Mutating a minibinder against an Enterovirga cytochrome c

The target is cytochrome c from an unclassified Enterovirga, possibly a single domain of it: MRPSGTLPEGSVPRPFPGASTDRPAASPALLARGRVAYGAFCAPCHGASGGGDGSVVQRGFPAPPPFASLDEAARAPARIVDVIRHGHGRMRPMAEQVGNADSWSIAEHVSRMGTEP

The starting design is a 64-residue minibinder: DENFLKEFKKALKETKTASEVMSLLKKMVKAALENELDEKQKKIFNKNSDDMMYKYLKLLEEEQ

Structure prediction before any mutation:
């Protein structure tokens, strides 16, 4: 953990290096992969729009909270990857089901849900 | 086309364990990424995914 207040010159603030360097570059292909993987692994519970209203919930499984109820930090892609890998609350860990590349592609897709342009 | 998604639906009926269902779902996702789906195929893909995830979760409950 480097103190963020000691930035090198070149002084237009940028995303912090540690947060951005493990994350793949967002690309049309990454986003397309994320839409497909989200639809398969996540939407059955979370719903197509992240409302917690997926078909599995309609069939009796507990509803997850809607993504709109999450703050911006909880929607950061690195946080979403962490939740996919390790679980959170009633969401089971899914690292075995969702590979690392799919985790990041889903995270990019989810981080853009509920945000205005 | 639609035939490959119908084969996944048929194969789902034959799965007996949560692990088998998840393997099948991963294969269907890979096929969907390799074949650009039209809007009709996307609806079938989503229905299959819903059914697969439901069966997966039910089998996990039973395998506890």

All structures and binding outcomes below are computational predictions, and none has been measured.

1. D50Y+Y54V ranked far below the starting design. On the binder's third helix, Tyr50 traded aspartate's hydrogen bond with target Ser55 for one with Arg59. Tyr54 had lain against target Arg59 and Phe61, whereas the small valine only grazed Val56. Binder Asp51 also lost its salt bridge to Arg59, and Lys58 its contact with Phe61. The new ring at 50 apparently could not make up for these losses.

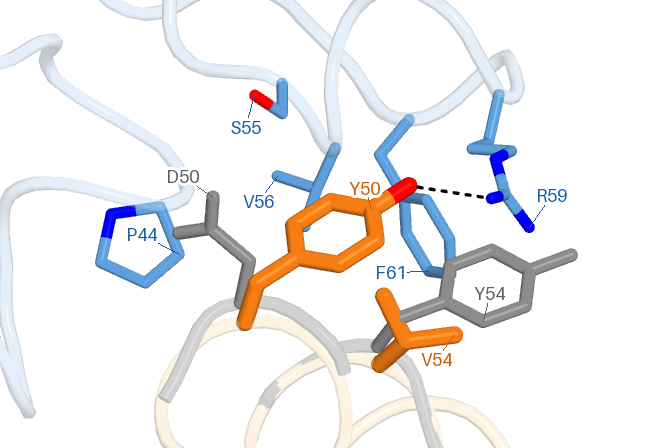
D50Y+Y54V, with old side chains in gray, new ones in orange, and target residues including Ser55, Val56, Arg59 and Phe61 in blue. Only one of the repeated predictions is pictured each time, with dashes for its possible hydrogen bonds; only those that persist from model to model count as bonds in the text.

2. D50E+Y54F ranked about level with the start, which remained the working design. Glu50 still touched target Ser55 but no longer hydrogen-bonded to it. Phe54 kept tyrosine's contacts with target Arg59 and Phe61 and added Val56, suggesting that the ring mattered more than its hydroxyl.

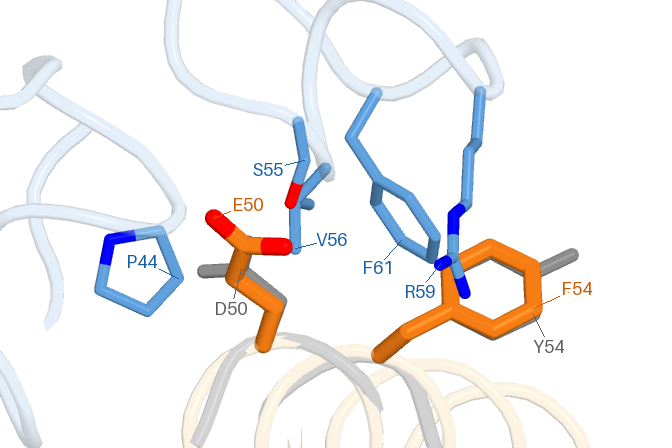
D50E+Y54F beside target Ser55, Val56, Arg59 and Phe61.

3. K26F+L33T, both on the second helix, ranked worse. Phe26 met target Phe41 and Gln97 as lysine had, but its ring could not make the hydrogen bond to the Glu96 backbone. The shorter Thr33 held target Val36 and fell short of Arg33. Either loss could have contributed.

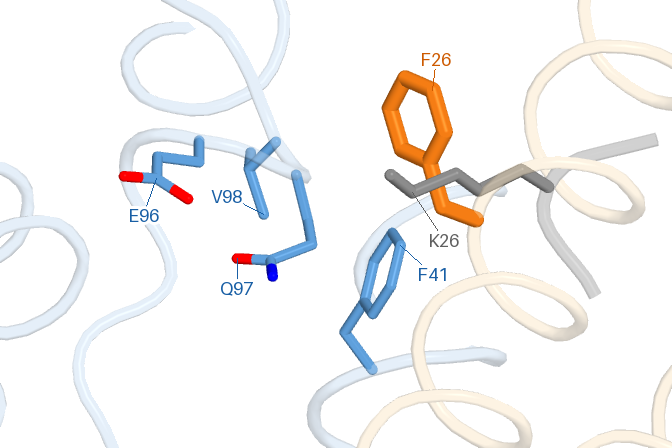
K26F with target Phe41, Glu96 and Gln97.

4. F45M+D50R left the ranking essentially unchanged. On the third helix, Met45 kept phenylalanine's contact with target Val36 but not Ala40. Arg50 rested against target Ser55 without a hydrogen bond. Binder Asp51 lost its salt bridge to target Arg59, while binder Lys47 lost its like-charge encounter with that arginine, so these effects may have cancelled.

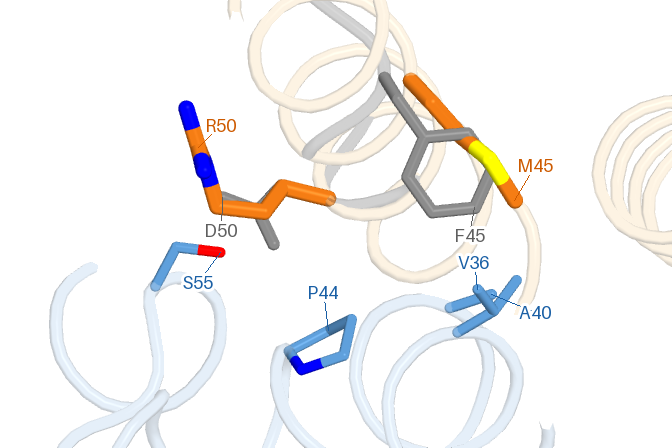
F45M+D50R near target Val36, Ala40 and Ser55.

5. K26Q+K58L ranked better and became the working design. Gln26 retained lysine's contacts with target Phe41 and Gln97 and its hydrogen bond to the Glu96 backbone, and also bonded to the Gln97 backbone. An amide can both donate and accept hydrogen bonds, which suits an exposed loop. Leu58 touched target Phe61 as lysine had, now with a wholly nonpolar side chain. Both changes plausibly helped, though their shares could not be separated.

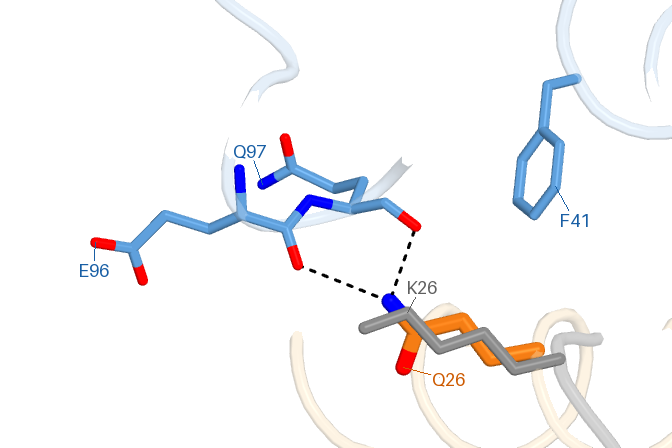
K26Q against target Phe41, Glu96 and Gln97.

6. L33T+D50Q was about as likely to bind as the working design, by the model, and was not kept. Thr33 again gave up target Arg33 while holding Val36, and Gln50 touched Ser55 without aspartate's hydrogen bond. Since threonine seemed tolerable here, Phe26 became the likelier cause of the drop in candidate 3.

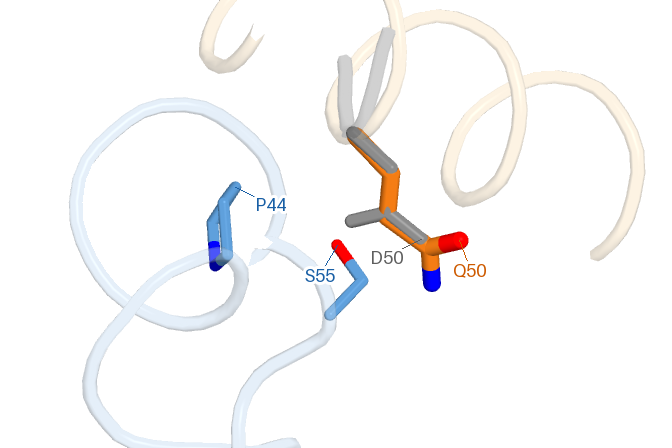
D50Q next to target Pro44 and Ser55.

7. M22F+D50Y ranked lower. On the second helix, Phe22 kept methionine's contacts with target Phe41 and Gln97 and reached Met94. Tyr50 spread over target Ala43, Pro44 and Ser55, without the Ser55 hydrogen bond. Meanwhile, binder Gln26 lost its bond to the Glu96 backbone and its packing against Gln97. The added bulk may have disturbed the fit to that loop.

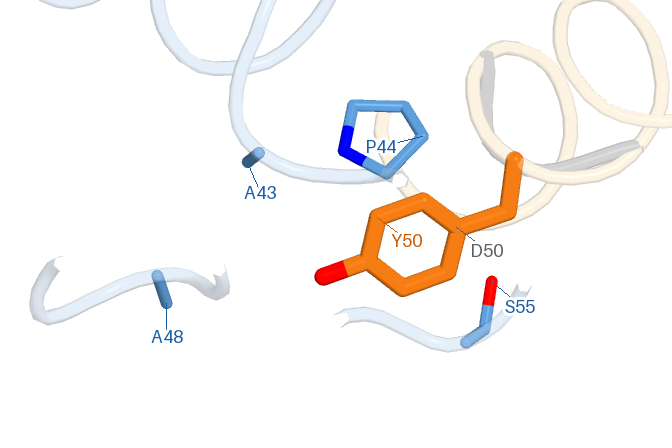
D50Y among target Ala43, Pro44 and Ser55.

8. S49A+D50G made no real difference to the ranking and was set aside. On the third helix, Ala49 sat against target Ala40 just as serine had. Gly50 only brushed target Pro44, Ser55 and Val56. Binder Met53 regained an earlier contact with Val56, while Gln26 lost its bond to Glu96. That the side chain at 50 could vanish suggested its Ser55 hydrogen bond contributed little.

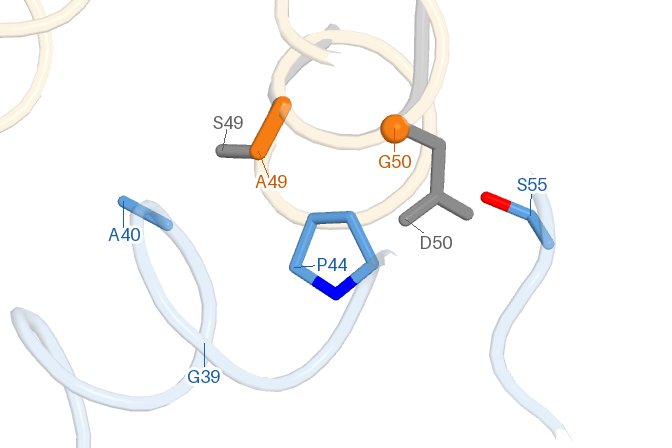
S49A+D50G facing target Ala40, Pro44 and Ser55.

9. L25Y+M53L ranked far worse, and the model could not place the binder reliably. Leu25 on the second helix had contacted target Ala40 and Phe41, and Met53 on the third had contacted Phe41 and Pro44. A larger ring and a branched replacement for flexible methionine might both fit poorly around Phe41, but there were no dependable new contacts to check this against.

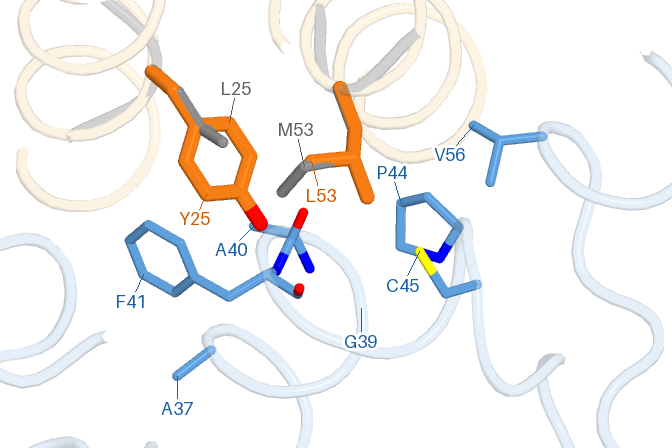
L25Y+M53L laid onto the earlier design's pose, near target Ala40, Phe41 and Pro44.

10. L33Q+E61I ranked higher, and both mutations joined the working design. Binder Gln33 preserved leucine's packing against target Arg33 and Val36 while adding hydrogen bonds to the Arg33 backbone and to Asp102. At the end of the third helix, Ile61 replaced a charged glutamate against the target's Phe61. Each side chain seemed better matched to its surroundings, one partly polar and the other aromatic, but neither was tested alone.

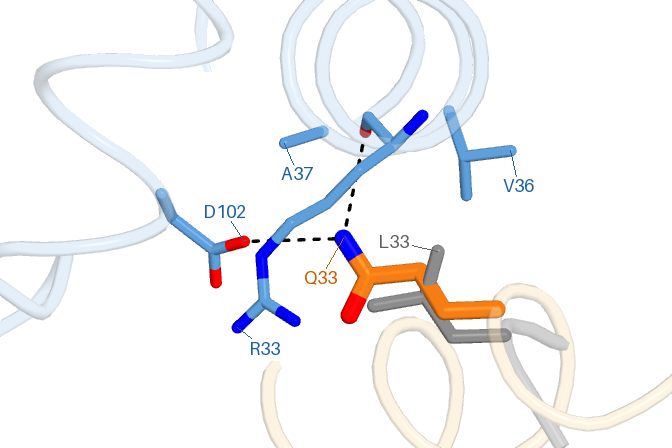
L33Q with target Arg33, Val36 and Asp102.

11. F45I+Y54A was less likely to bind, by the model. Phe45 had covered target Val36 and Ala40, but isoleucine made no consistent contact. Ala54 touched only target Arg59, giving up tyrosine's contacts with Val56 and Phe61. Binder Leu60, which by now lay against target Arg92, lost that contact too. As in candidate 1, a small residue at 54 accompanied a decline.

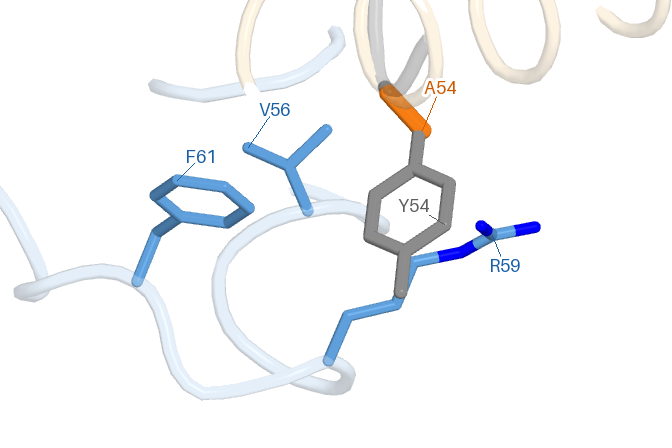
Y54A opposite target Val56, Arg59 and Phe61.

12. Q26K+Q33R ranked below the working design. Restoring Lys26 removed the hydrogen bond to the target's Gln97 backbone. The binder's new Arg33 formed a salt bridge with target Asp102 and kept glutamine's backbone bond, but it lost Val36 and brought a positive charge close to the target's own Arg33. Repulsion may have offset the salt bridge, or the reversal at 26 may explain the drop.

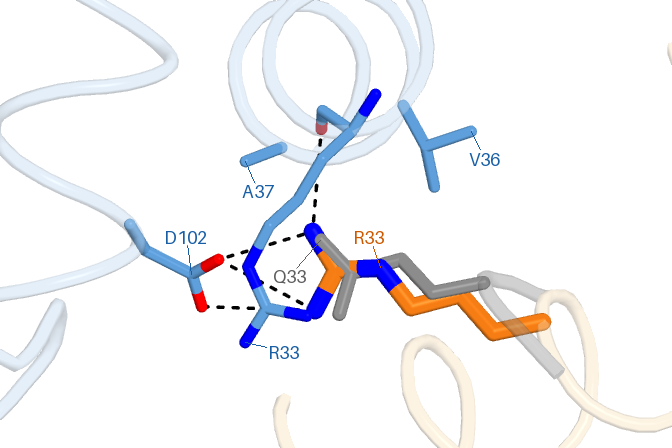
Q33R beside target Arg33, Val36 and Asp102.

13. Q26N+L60Y also ranked worse. Asn26, one methylene shorter than glutamine, kept target Phe41 and the Gln97 backbone bond but lost the Glu96 bond and the packing against Gln97. Tyr60 preserved leucine's contact with target Arg92 and added a hydrogen bond to it. The contacts pointed more toward insufficient reach at 26 than toward a problem at 60.

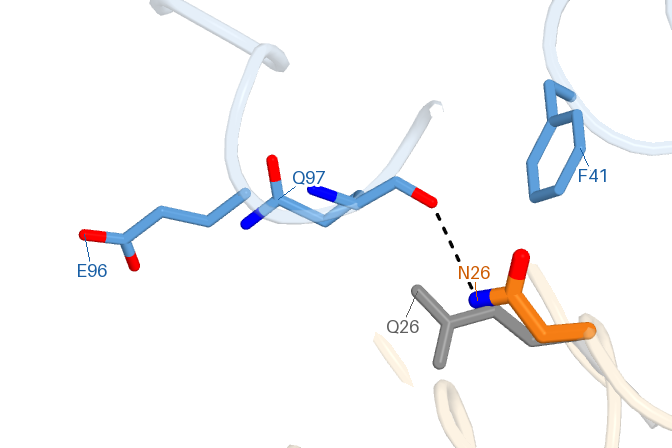
Q26N near target Phe41, Glu96 and Gln97.

14. With S49T+D50E, the ranking fell. Thr49 still touched target Ala40, and Glu50 met Ser55 without aspartate's hydrogen bond. Binder Phe45, however, lost its contact with Ala40. Because Glu50 had appeared harmless in candidate 2, a reasonable inference was that threonine's extra methyl crowded a spot where serine and alanine fitted.

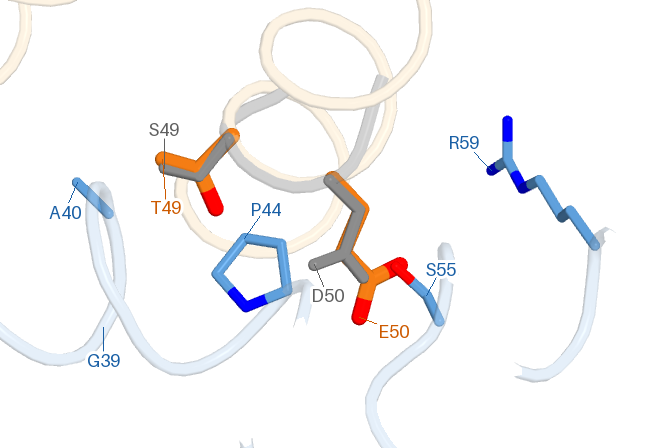
S49T+D50E alongside target Ala40 and Ser55.

15. L57W+L60R ranked much lower. Leu57 on the third helix had touched target Val56 and Phe61; tryptophan kept Phe61 but exchanged Val56 for Arg92. Arg60 replaced leucine's packing against Arg92 with a close approach of like charges. Binder Met53 also lost target Phe41, and Tyr54 lost Val56, suggesting that bulk, repulsion or both had shifted the helix.

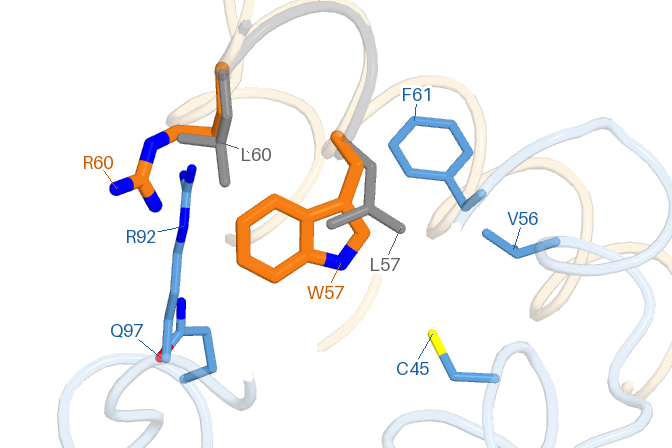
L57W+L60R with target Val56, Phe61 and Arg92.

16. Q33L+L58K, which restored two starting residues, ranked worse. Leu33 still contacted target Arg33 and Val36 but could not hydrogen-bond to the Arg33 backbone or Asp102. Lys58 touched target Phe61 as leucine had, while bringing back a charge. Binder Gln26 lost its Glu96 bond, and Leu60 lost Arg92. The result supported keeping Gln33 and Leu58 without showing which mattered more.

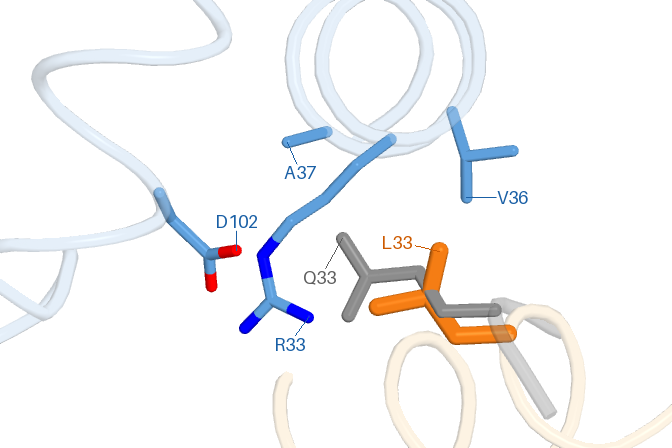
Q33L against target Arg33, Val36 and Asp102.

17. F45W+L57K was far less likely to bind, by the model, which found no trustworthy arrangement for the complex. Phe45 had rested on target Val36 and Ala40, and Leu57 on Val56 and Phe61. Tryptophan may have been too large for the first patch, and lysine would have put a charge into the nonpolar second one, though both explanations remained conjecture.

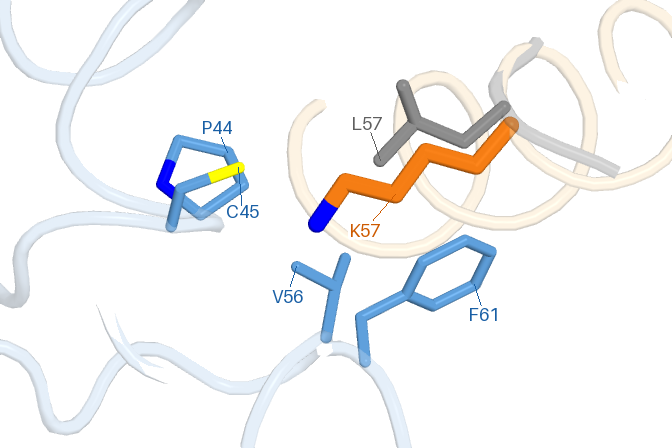
L57K laid onto the earlier design's pose, near target Val56 and Phe61.

18. L25K+Q26T dropped far down the ranking. Lys25 kept leucine's contacts with target Ala40 and Phe41 and hydrogen-bonded to the Ala40 backbone, but placed a charge beside the Phe41 ring. The short Thr26 scarcely reached target Phe41 or Gln97 and made none of glutamine's backbone bonds. New hydrogen bonds to Ala40, from binder Ser49 as well as Lys25, apparently did not compensate.

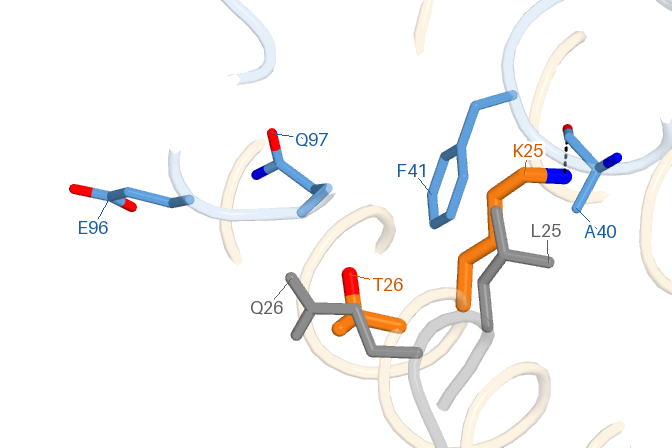
L25K+Q26T beside target Ala40, Phe41, Glu96 and Gln97.

19. V29F+M53L ranked far worse. Val29 on the second helix had touched only target Phe41, whereas phenylalanine also reached Val36, Ala37, Ala40 and Asp102. Nearby, binder Gln33 lost its hydrogen bonds and its Val36 contact, as though the ring had displaced it. Leu53 held target Pro44 but lost methionine's contact with Phe41. M53L had also been part of the steep fall in candidate 9, making it a suspect, though it was never isolated.

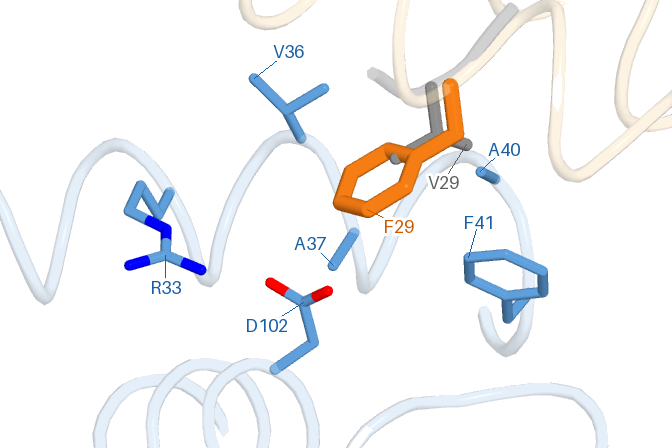
V29F among target Val36, Ala37, Ala40, Phe41 and Asp102.

The best design overall was candidate 10, carrying K26Q+L33Q+K58L+E61I. It ranked far better than the start, and its interface was predicted with confidence: DENFLKEFKKALKETKTASEVMSLLQKMVKAAQENELDEKQKKIFNKNSDDMMYKYLLLLIEEQ

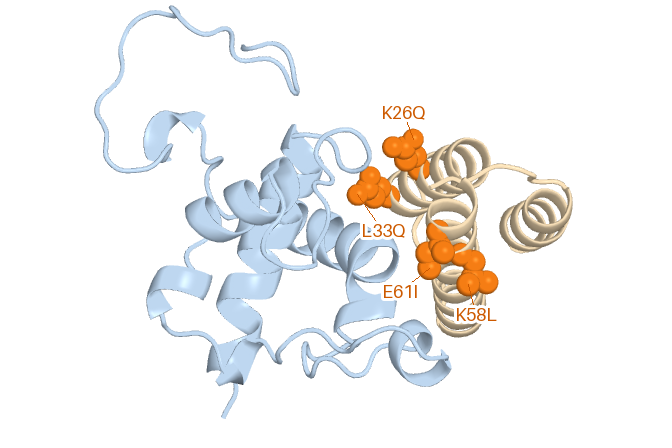
The final complex, with the target in pale blue, the binder in pale orange and side chains that differ from the start as orange spheres.

Because mutations came in pairs, preferences at single positions are inferences. The predictions favor surrounding target Phe41 with moderately sized nonpolar side chains: binder Met22, Leu25, Val29 and Met53. Around target Phe61, they favor an aromatic ring at binder position 54 and aliphatic residues at 57, 58 and 61. Against target Ala40, they favor serine or alanine at 49, with Phe45 bridging to Val36, although methionine appeared acceptable at 45.

At the polar edges, the predictions favor glutamine, which is uncharged and long enough to pack while hydrogen-bonding. Binder Gln26 reached the backbone of target Glu96 and Gln97, and Gln33 reached the Arg33 backbone and Asp102. Position 50 appeared permissive, although both candidates with tyrosine there ranked lower.

The changes to avoid, by the model, are larger rings at 22, 25, 29, 45 or 57, short side chains at 26 or 54, and branched ones at 49 or 53. Positive charges also look unfavorable in the nonpolar patches or beside target Arg33 and Arg92. Extra contacts often accompanied a lower ranking when neighboring residues lost theirs, so the predictions favor mutations that improve the chemical match while preserving the existing fit.